# Side-chain swaps in a minibinder designed against an actinomycete ferredoxin

The target was a ferredoxin from Actinomycetes, a member of a family of small iron-sulfur electron carriers. The binder had 86 residues.

Target sequence: MRIRLDRTMCDGFGICAKHAPAYFSLDDWGYAALVGNGEVPEPDQPAVTRALLDCPAHAIVEMAGGTTELSPDTDTHEPEWGIVR

Starting binder: SYYYRYNISRNMLGIMRYFKALRLAGGSRVSPVVKREVKRHLRLMRESVRELEPSVDIDELIRFVDEHDSLKEGKKKVRETVLKAL

The predicted pose of the binder on its target:
Amino acid sequence: MRIRLDRTMCDGFGICAKHAPAYFSLDDWGYAALVGNGEVPEPDQPAVTRALLDCPAHAIVEMAGGTTELSPDTDTHEPEWGIVR
Amino acid sequence: SYYYRYNISRNMLGIMRYFKALRLAGGSRVSPVVKREVKRHLRLMRESVRELEPSVDIDELIRFVDEHDSLKEGKKKVRETVLKAL
Repeated sequence: MRIRLDRTMCDGFGICAKHAPAYFSLDDWGYAALVGNGEVPEPDQPAVTRALLDCPAHAIVEMAGGTTELSPDTDTHEPEWGIVR
Repeated sequence: SYYYRYNISRNMLGIMRYFKALRLAGGSRVSPVVKREVKRHLRLMRESVRELEPSVDIDELIRFVDEHDSLKEGKKKVRETVLKAL
């Protein structure tokens, strides 16, 4: 499972850090930042999925096609935010 | 309980969007117009919060919003209080 956080969509609700504190941190205003590189190993996927579903602004996005691989080198090819080959 | 969580989340989103708009405009204080809208959302979630987490006092939160003008402290108080019910 590979995720990204769209900081422009975040409204500072903060429930993502409640569900998955290992993957989301909050600043003093309650705006989220992603902890790490967005790779979510299987044991952590239920909590991160809950964070994605419960975020009312839908600021957390699951990236297509990346979740079944054993992360062999996925951060170097096509970033989700639209710089693509 | 799905309906109660949905009602709370929708009203809290409405509140958080008012606070976000004020911060993006460079504001540090909550205007009387925005306070009125925030309190309206808090009243709309009151019964749902009571059903899910009776120890959370939404009326105390409404008084806090009414009596305090700091955008940062108001947002923090609303977020921390309401998340206890979710």

The target's site combined an aromatic pair (Trp29, Tyr31), a nonpolar patch (Phe13, Ile15, Pro56) and several acids (Asp11, Asp28, Asp54). The binder faced it with helices 1 and 4. All structures and binding effects described here were computed, not measured. Each mutant was made from, and compared with, the best design so far, initially the starting binder. Residues below are the binder's unless assigned to the target.

## S9R, G27V and S48A

This mutant was predicted to bind worse. Ser9 in helix 1 had only grazed target Phe13, whereas Arg9 packed against it and formed a salt bridge with target Asp54. Met16 lost contact with target Asp11, and positions 27 and 48 made no lasting target contact. The contacts did not clearly explain the decline.

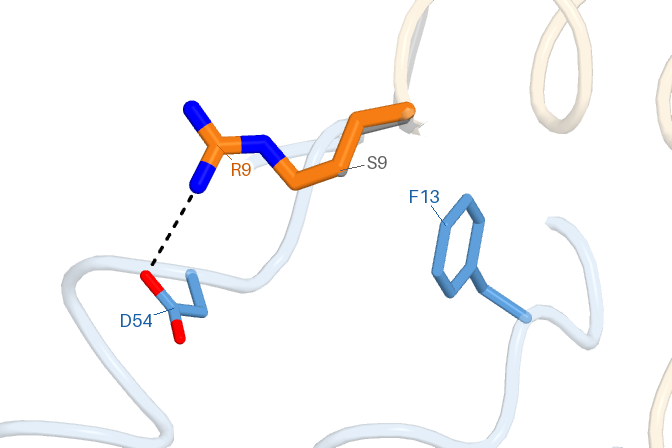
S9R beside target Phe13 and Asp54, with the old side chain in gray, the new one in orange and target residues in blue. Each close-up shows one of several predicted models, with close polar atoms joined by dashes; the text follows the consensus of the predictions, so the two can differ.

## R23P, R79Q and K84E

Predicted binding was essentially unchanged. Pro23 in helix 1 gave up the arginine's packing on target Trp29 and Tyr31. In helix 4, Gln79 left target Phe13 but hydrogen-bonded to the backbone of target Gly12 and Gly30, perhaps compensating. Glu84, like the lysine, only brushed target Lys18. The swaps were not kept.

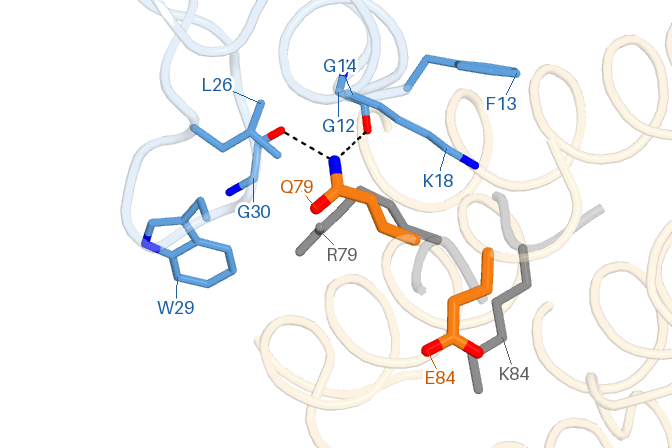
R79Q and K84E near target Gly12, Phe13, Lys18 and Gly30.

## K20M, R79M and L83D

Predicted binding was sharply reduced, and the complex could not be modelled reliably. Lys20 in helix 1 had paired with target Asp11 and hydrogen-bonded to the backbone of target Thr8 and Cys10, which methionine's side chain cannot do. Arg79 and Leu83 had both rested on target Phe13. Aspartate at 83 probably suited that nonpolar patch poorly, but no swap was isolated.

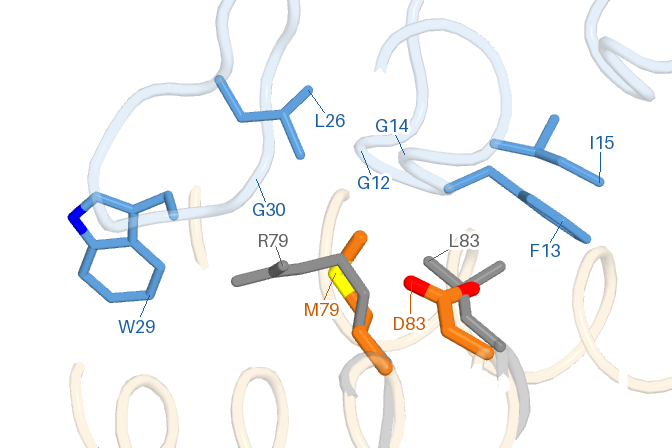
R79M and L83D, overlaid on the earlier design's pose, near target Phe13, Gly14, Ile15 and Gly30.

## L13M and K20H

These helix 1 swaps were predicted to be neutral and were not retained. Met13 kept the leucine's contact with target Pro56 but not with target Asp11. His20 traded the lysine's salt bridge and backbone hydrogen bonds for a hydrogen bond to target Tyr31, while Arg17 also lost its bridge to target Asp11. Those charge pairs appeared dispensable here.

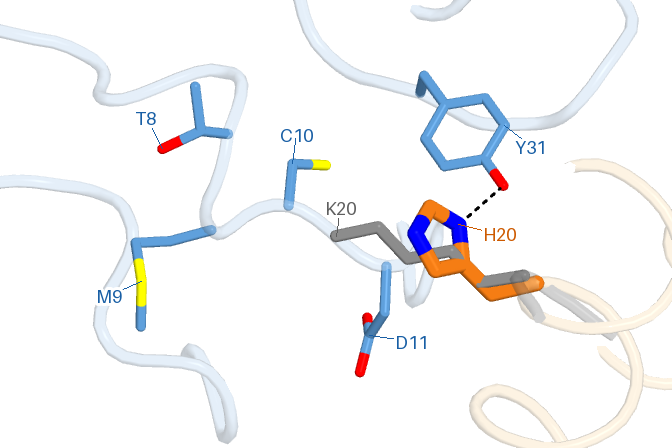
K20H among target Thr8, Cys10, Asp11 and Tyr31.

## M12L and L83I

The predicted effect was negative. Leu12 in helix 1 still packed on target Phe13, and Ile83 kept the leucine's contacts except that with target Gly14. Met16, Lys75 and Arg79 each lost some packing, and Arg5 came near the like-charged target Arg50. The altered branching may have shifted the fit, through either swap.

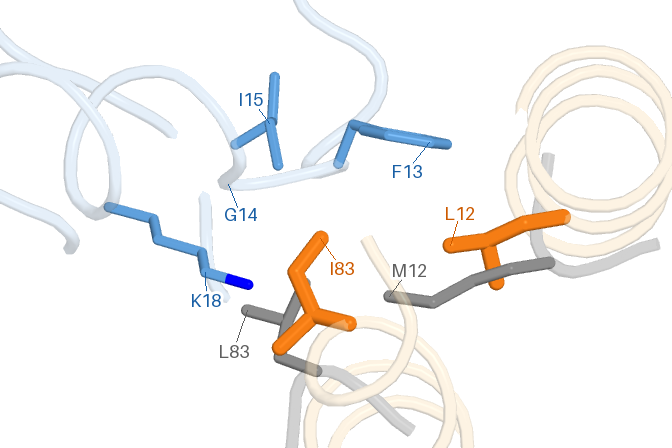
L83I and M12L beside target Phe13, Gly14, Ile15 and Lys18.

## L71Y

Predicted binding was reduced by this single swap in helix 4. Leu71 had packed on target Trp29, but the tyrosine mutant gave no trustworthy binding mode. The larger, more rigid ring may not have fitted beside the tryptophan.

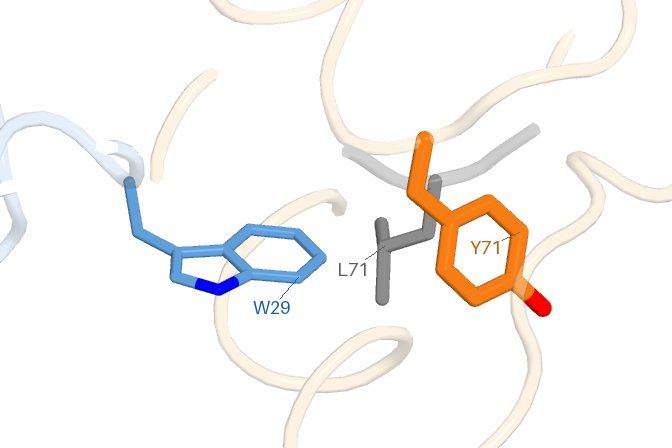
L71Y next to target Trp29.

## R5H, L13F and R23G

These helix 1 swaps left predicted binding about the same and were not adopted. His5 lost the salt bridge to target Asp54, and Gly23 lost the packing on target Trp29 and Tyr31. Phe13 of the binder left target Asp11 but covered target Pro56 and Ala57, possibly offsetting those losses and that of the Arg17 salt bridge.

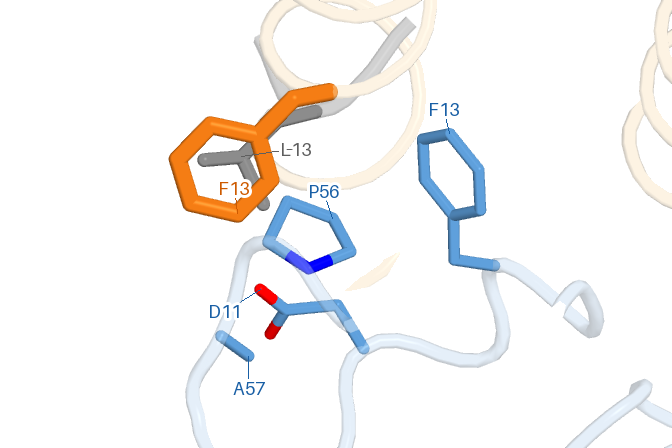
L13F near target Asp11, Phe13, Pro56 and Ala57.

## K84R

This swap was predicted to be neutral and was not kept. Lys84 had scarcely reached target Lys18, and arginine made no persistent contact, suggesting that this edge of helix 4 contributed little.

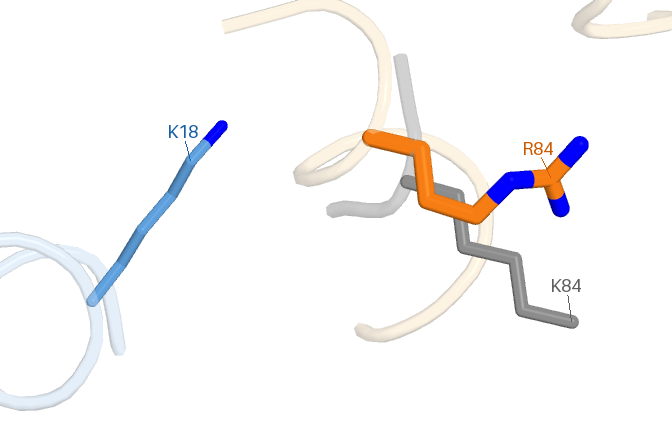
K84R near target Lys18.

## R5H, L13M and K75F

This mutant was predicted to bind far worse, with no dependable model of the complex. Lys75 in helix 4 had packed on target Gly12 and Trp29 and hydrogen-bonded to target Tyr31 and the backbone of target Trp29. Because R5H and L13M had each appeared in neutral mutants, a bulky ring at 75 was the likeliest cause, though it was not tested alone.

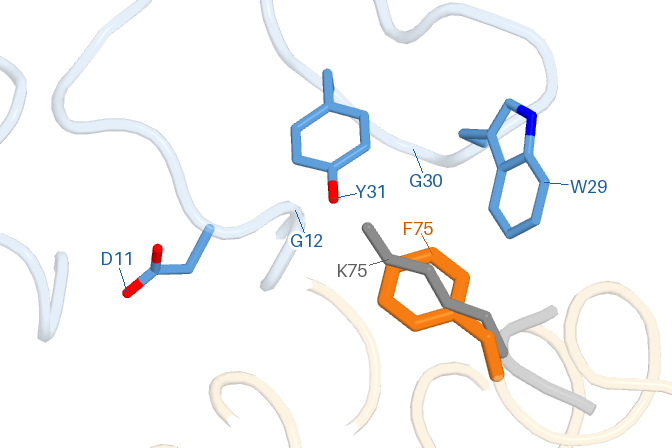
K75F among target Asp11, Gly12, Trp29 and Tyr31.

## K75E

Glutamate at this position was predicted to be deleterious, and the binder's placement became uncertain. The swap removed the lysine's hydrogen-bond donor and put a negative charge near the target's aromatic pair and target Asp11, where burial or repulsion could have been costly.

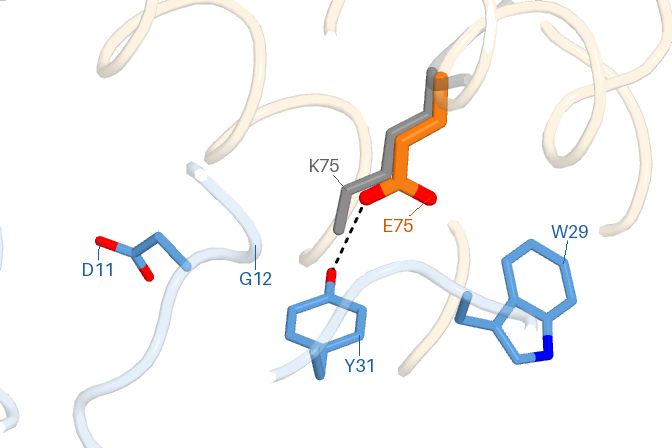
K75E among target Asp11, Gly12, Trp29 and Tyr31.

## K75M

Predicted binding was improved, and this mutant became the best design so far. Met75 gave up the lysine's hydrogen bonds and packed on both target Trp29 and Tyr31, while Arg79 gained a hydrogen bond to the backbone of target Trp29. Methionine is slender and flexible like lysine but uncharged, so it probably fitted against the rings without the cost of burying a charge.

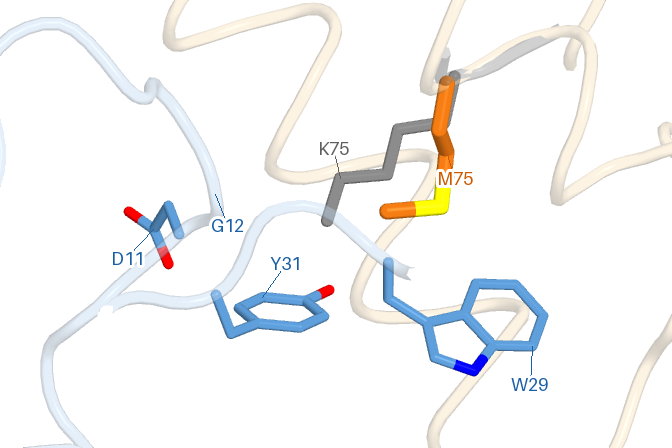
K75M among target Asp11, Gly12, Trp29 and Tyr31.

## L13K

The predicted effect, with Met75 now in place, was strongly negative. Leu13 had packed on target Asp11 and Pro56, and with lysine no convincing complex emerged. Since methionine and phenylalanine had been tolerated in combinations, this position seemed to need a nonpolar side chain despite the neighboring acid.

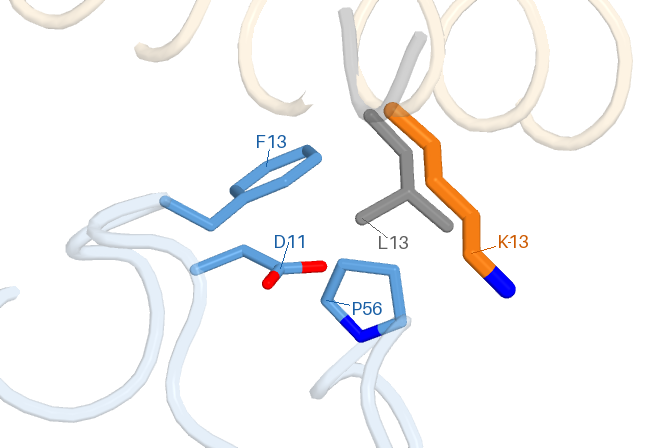
L13K near target Asp11, Phe13 and Pro56.

## M12H, S55D and K72L

Together these swaps were predicted to be deleterious. Leu72 in helix 4 still packed on target Asp28 and Trp29 but lacked the lysine's salt bridge. His12 added a hydrogen bond to the backbone of target Phe13, while loop position 55 stayed off the interface. Arg79 and Leu83 slipped off target Phe13, and Met75 off target Tyr31. The lost packing or charge pair may have been responsible.

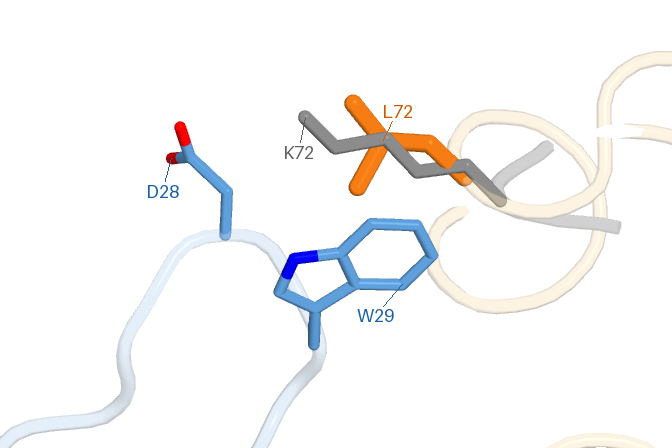
K72L beside target Asp28 and Trp29.

## S9K

Predicted binding was effectively unchanged, so serine stayed. Ser9 by now packed on target Phe13, and lysine added a salt bridge and a backbone hydrogen bond to target Asp54. As in the Arg9 mutant, reaching this acid brought no net gain, perhaps because water competes well for such surface pairs.

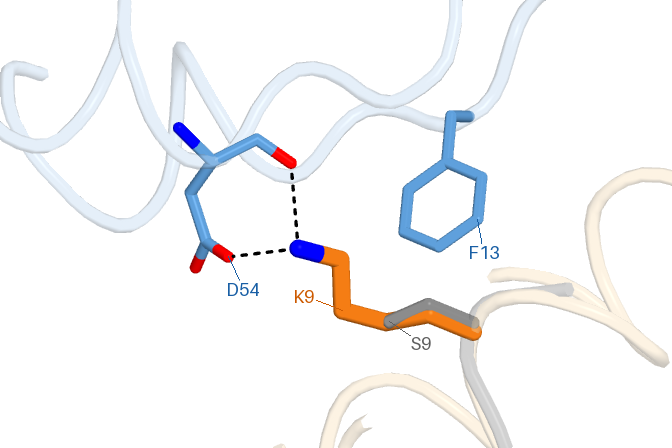
S9K beside target Phe13 and Asp54.

## R79E

This charge reversal greatly reduced predicted binding and left the binding mode unresolved. Arg79 had packed on target Phe13 and hydrogen-bonded to the backbone of target Trp29. Glutamine had been tolerated in an earlier combination and can also donate hydrogen bonds, whereas glutamate cannot and was probably repelled by backbone carbonyls.

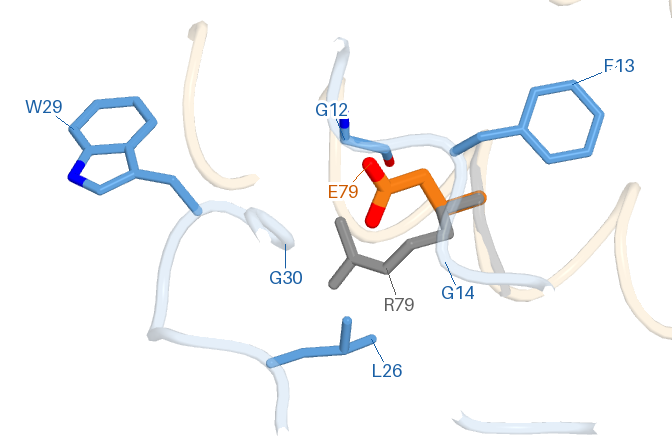
R79E, overlaid on the earlier design's pose, near target Gly12, Phe13, Trp29 and Gly30.

## Y6S and S9T

This mutant was predicted to bind better and became the best design so far. Thr9 kept the serine's contact with target Phe13 and also reached target Pro56, plausibly through its extra methyl group. Position 6 in helix 1 made no stable contact before or after, although an indirect contribution could not be excluded.

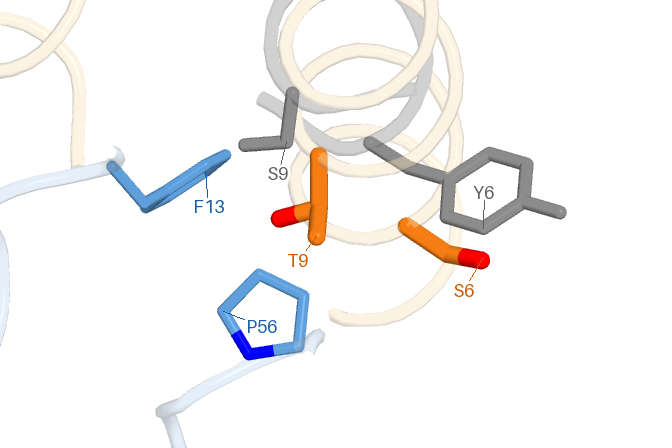
S9T and Y6S with target Phe13 and Pro56.

## G14A, Y18K and K39R

The predicted effect was positive, and all three swaps were carried forward. None of these positions, in helices 1 and 2, made steady contact with the target. Arg17 gained packing on target Asp11 and Met16 lost it on target Gly12, which hardly explained the gain. Alanine favors helices more than glycine and may have steadied helix 1, but it was not tested separately.

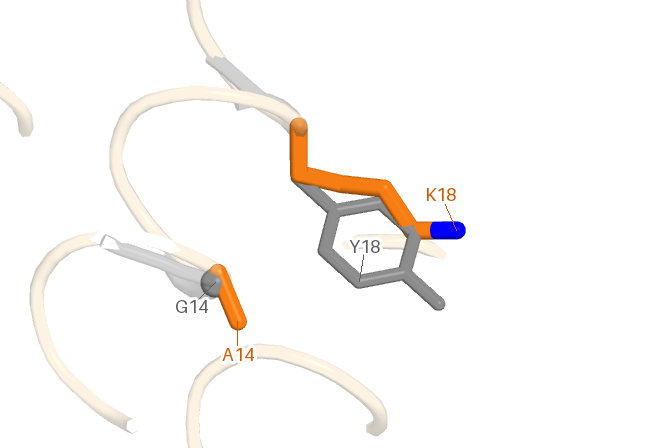
G14A and Y18K, with no target residue close enough to be drawn.

## The resulting design

The overall best design carried Y6S, S9T, G14A, Y18K, K39R and K75M. It was predicted to bind far better than the starting binder, and its interface was modelled with confidence.

Final binder: SYYYRSNITRNMLAIMRKFKALRLAGGSRVSPVVKREVRRHLRLMRESVRELEPSVDIDELIRFVDEHDSLKEGMKKVRETVLKAL

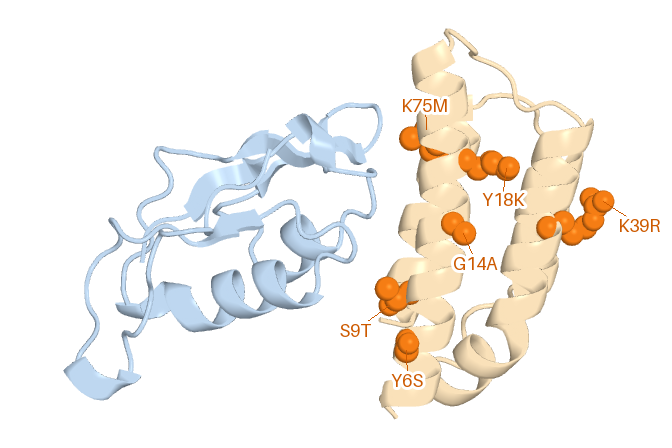
The final complex, with the target in pale blue, the binder in pale orange and side chains that differ from the start as orange spheres.

## What this target wants from a binder

The predictions favored close nonpolar packing on two surfaces. Against target Trp29 and Tyr31, they preferred leucine at 71 and a flexible, uncharged methionine at 75, the only swap predicted to help on its own. Over target Phe13, Ile15 and Pro56, the favored set was Thr9, Met12, a nonpolar residue at 13, and Leu83, with Leu86 also in contact but never varied.

Position 79 appeared to need a hydrogen-bond donor for the target's backbone. Lys20 and Arg17 paired with target Asp11, and Arg5 with target Asp54, but mutants lacking these salt bridges could be neutral, and adding one at 9 gave no predicted benefit. Positions 23 and 84 were permissive, and helix-friendly residues away from the interface may have helped.

The predictions argued against lysine at 13, glutamate at 75 or 79, and tyrosine at 71. Phenylalanine at 75, aspartate at 83 and replacements for Met12 or Lys72 also looked unfavorable, though these were only tested alongside other swaps.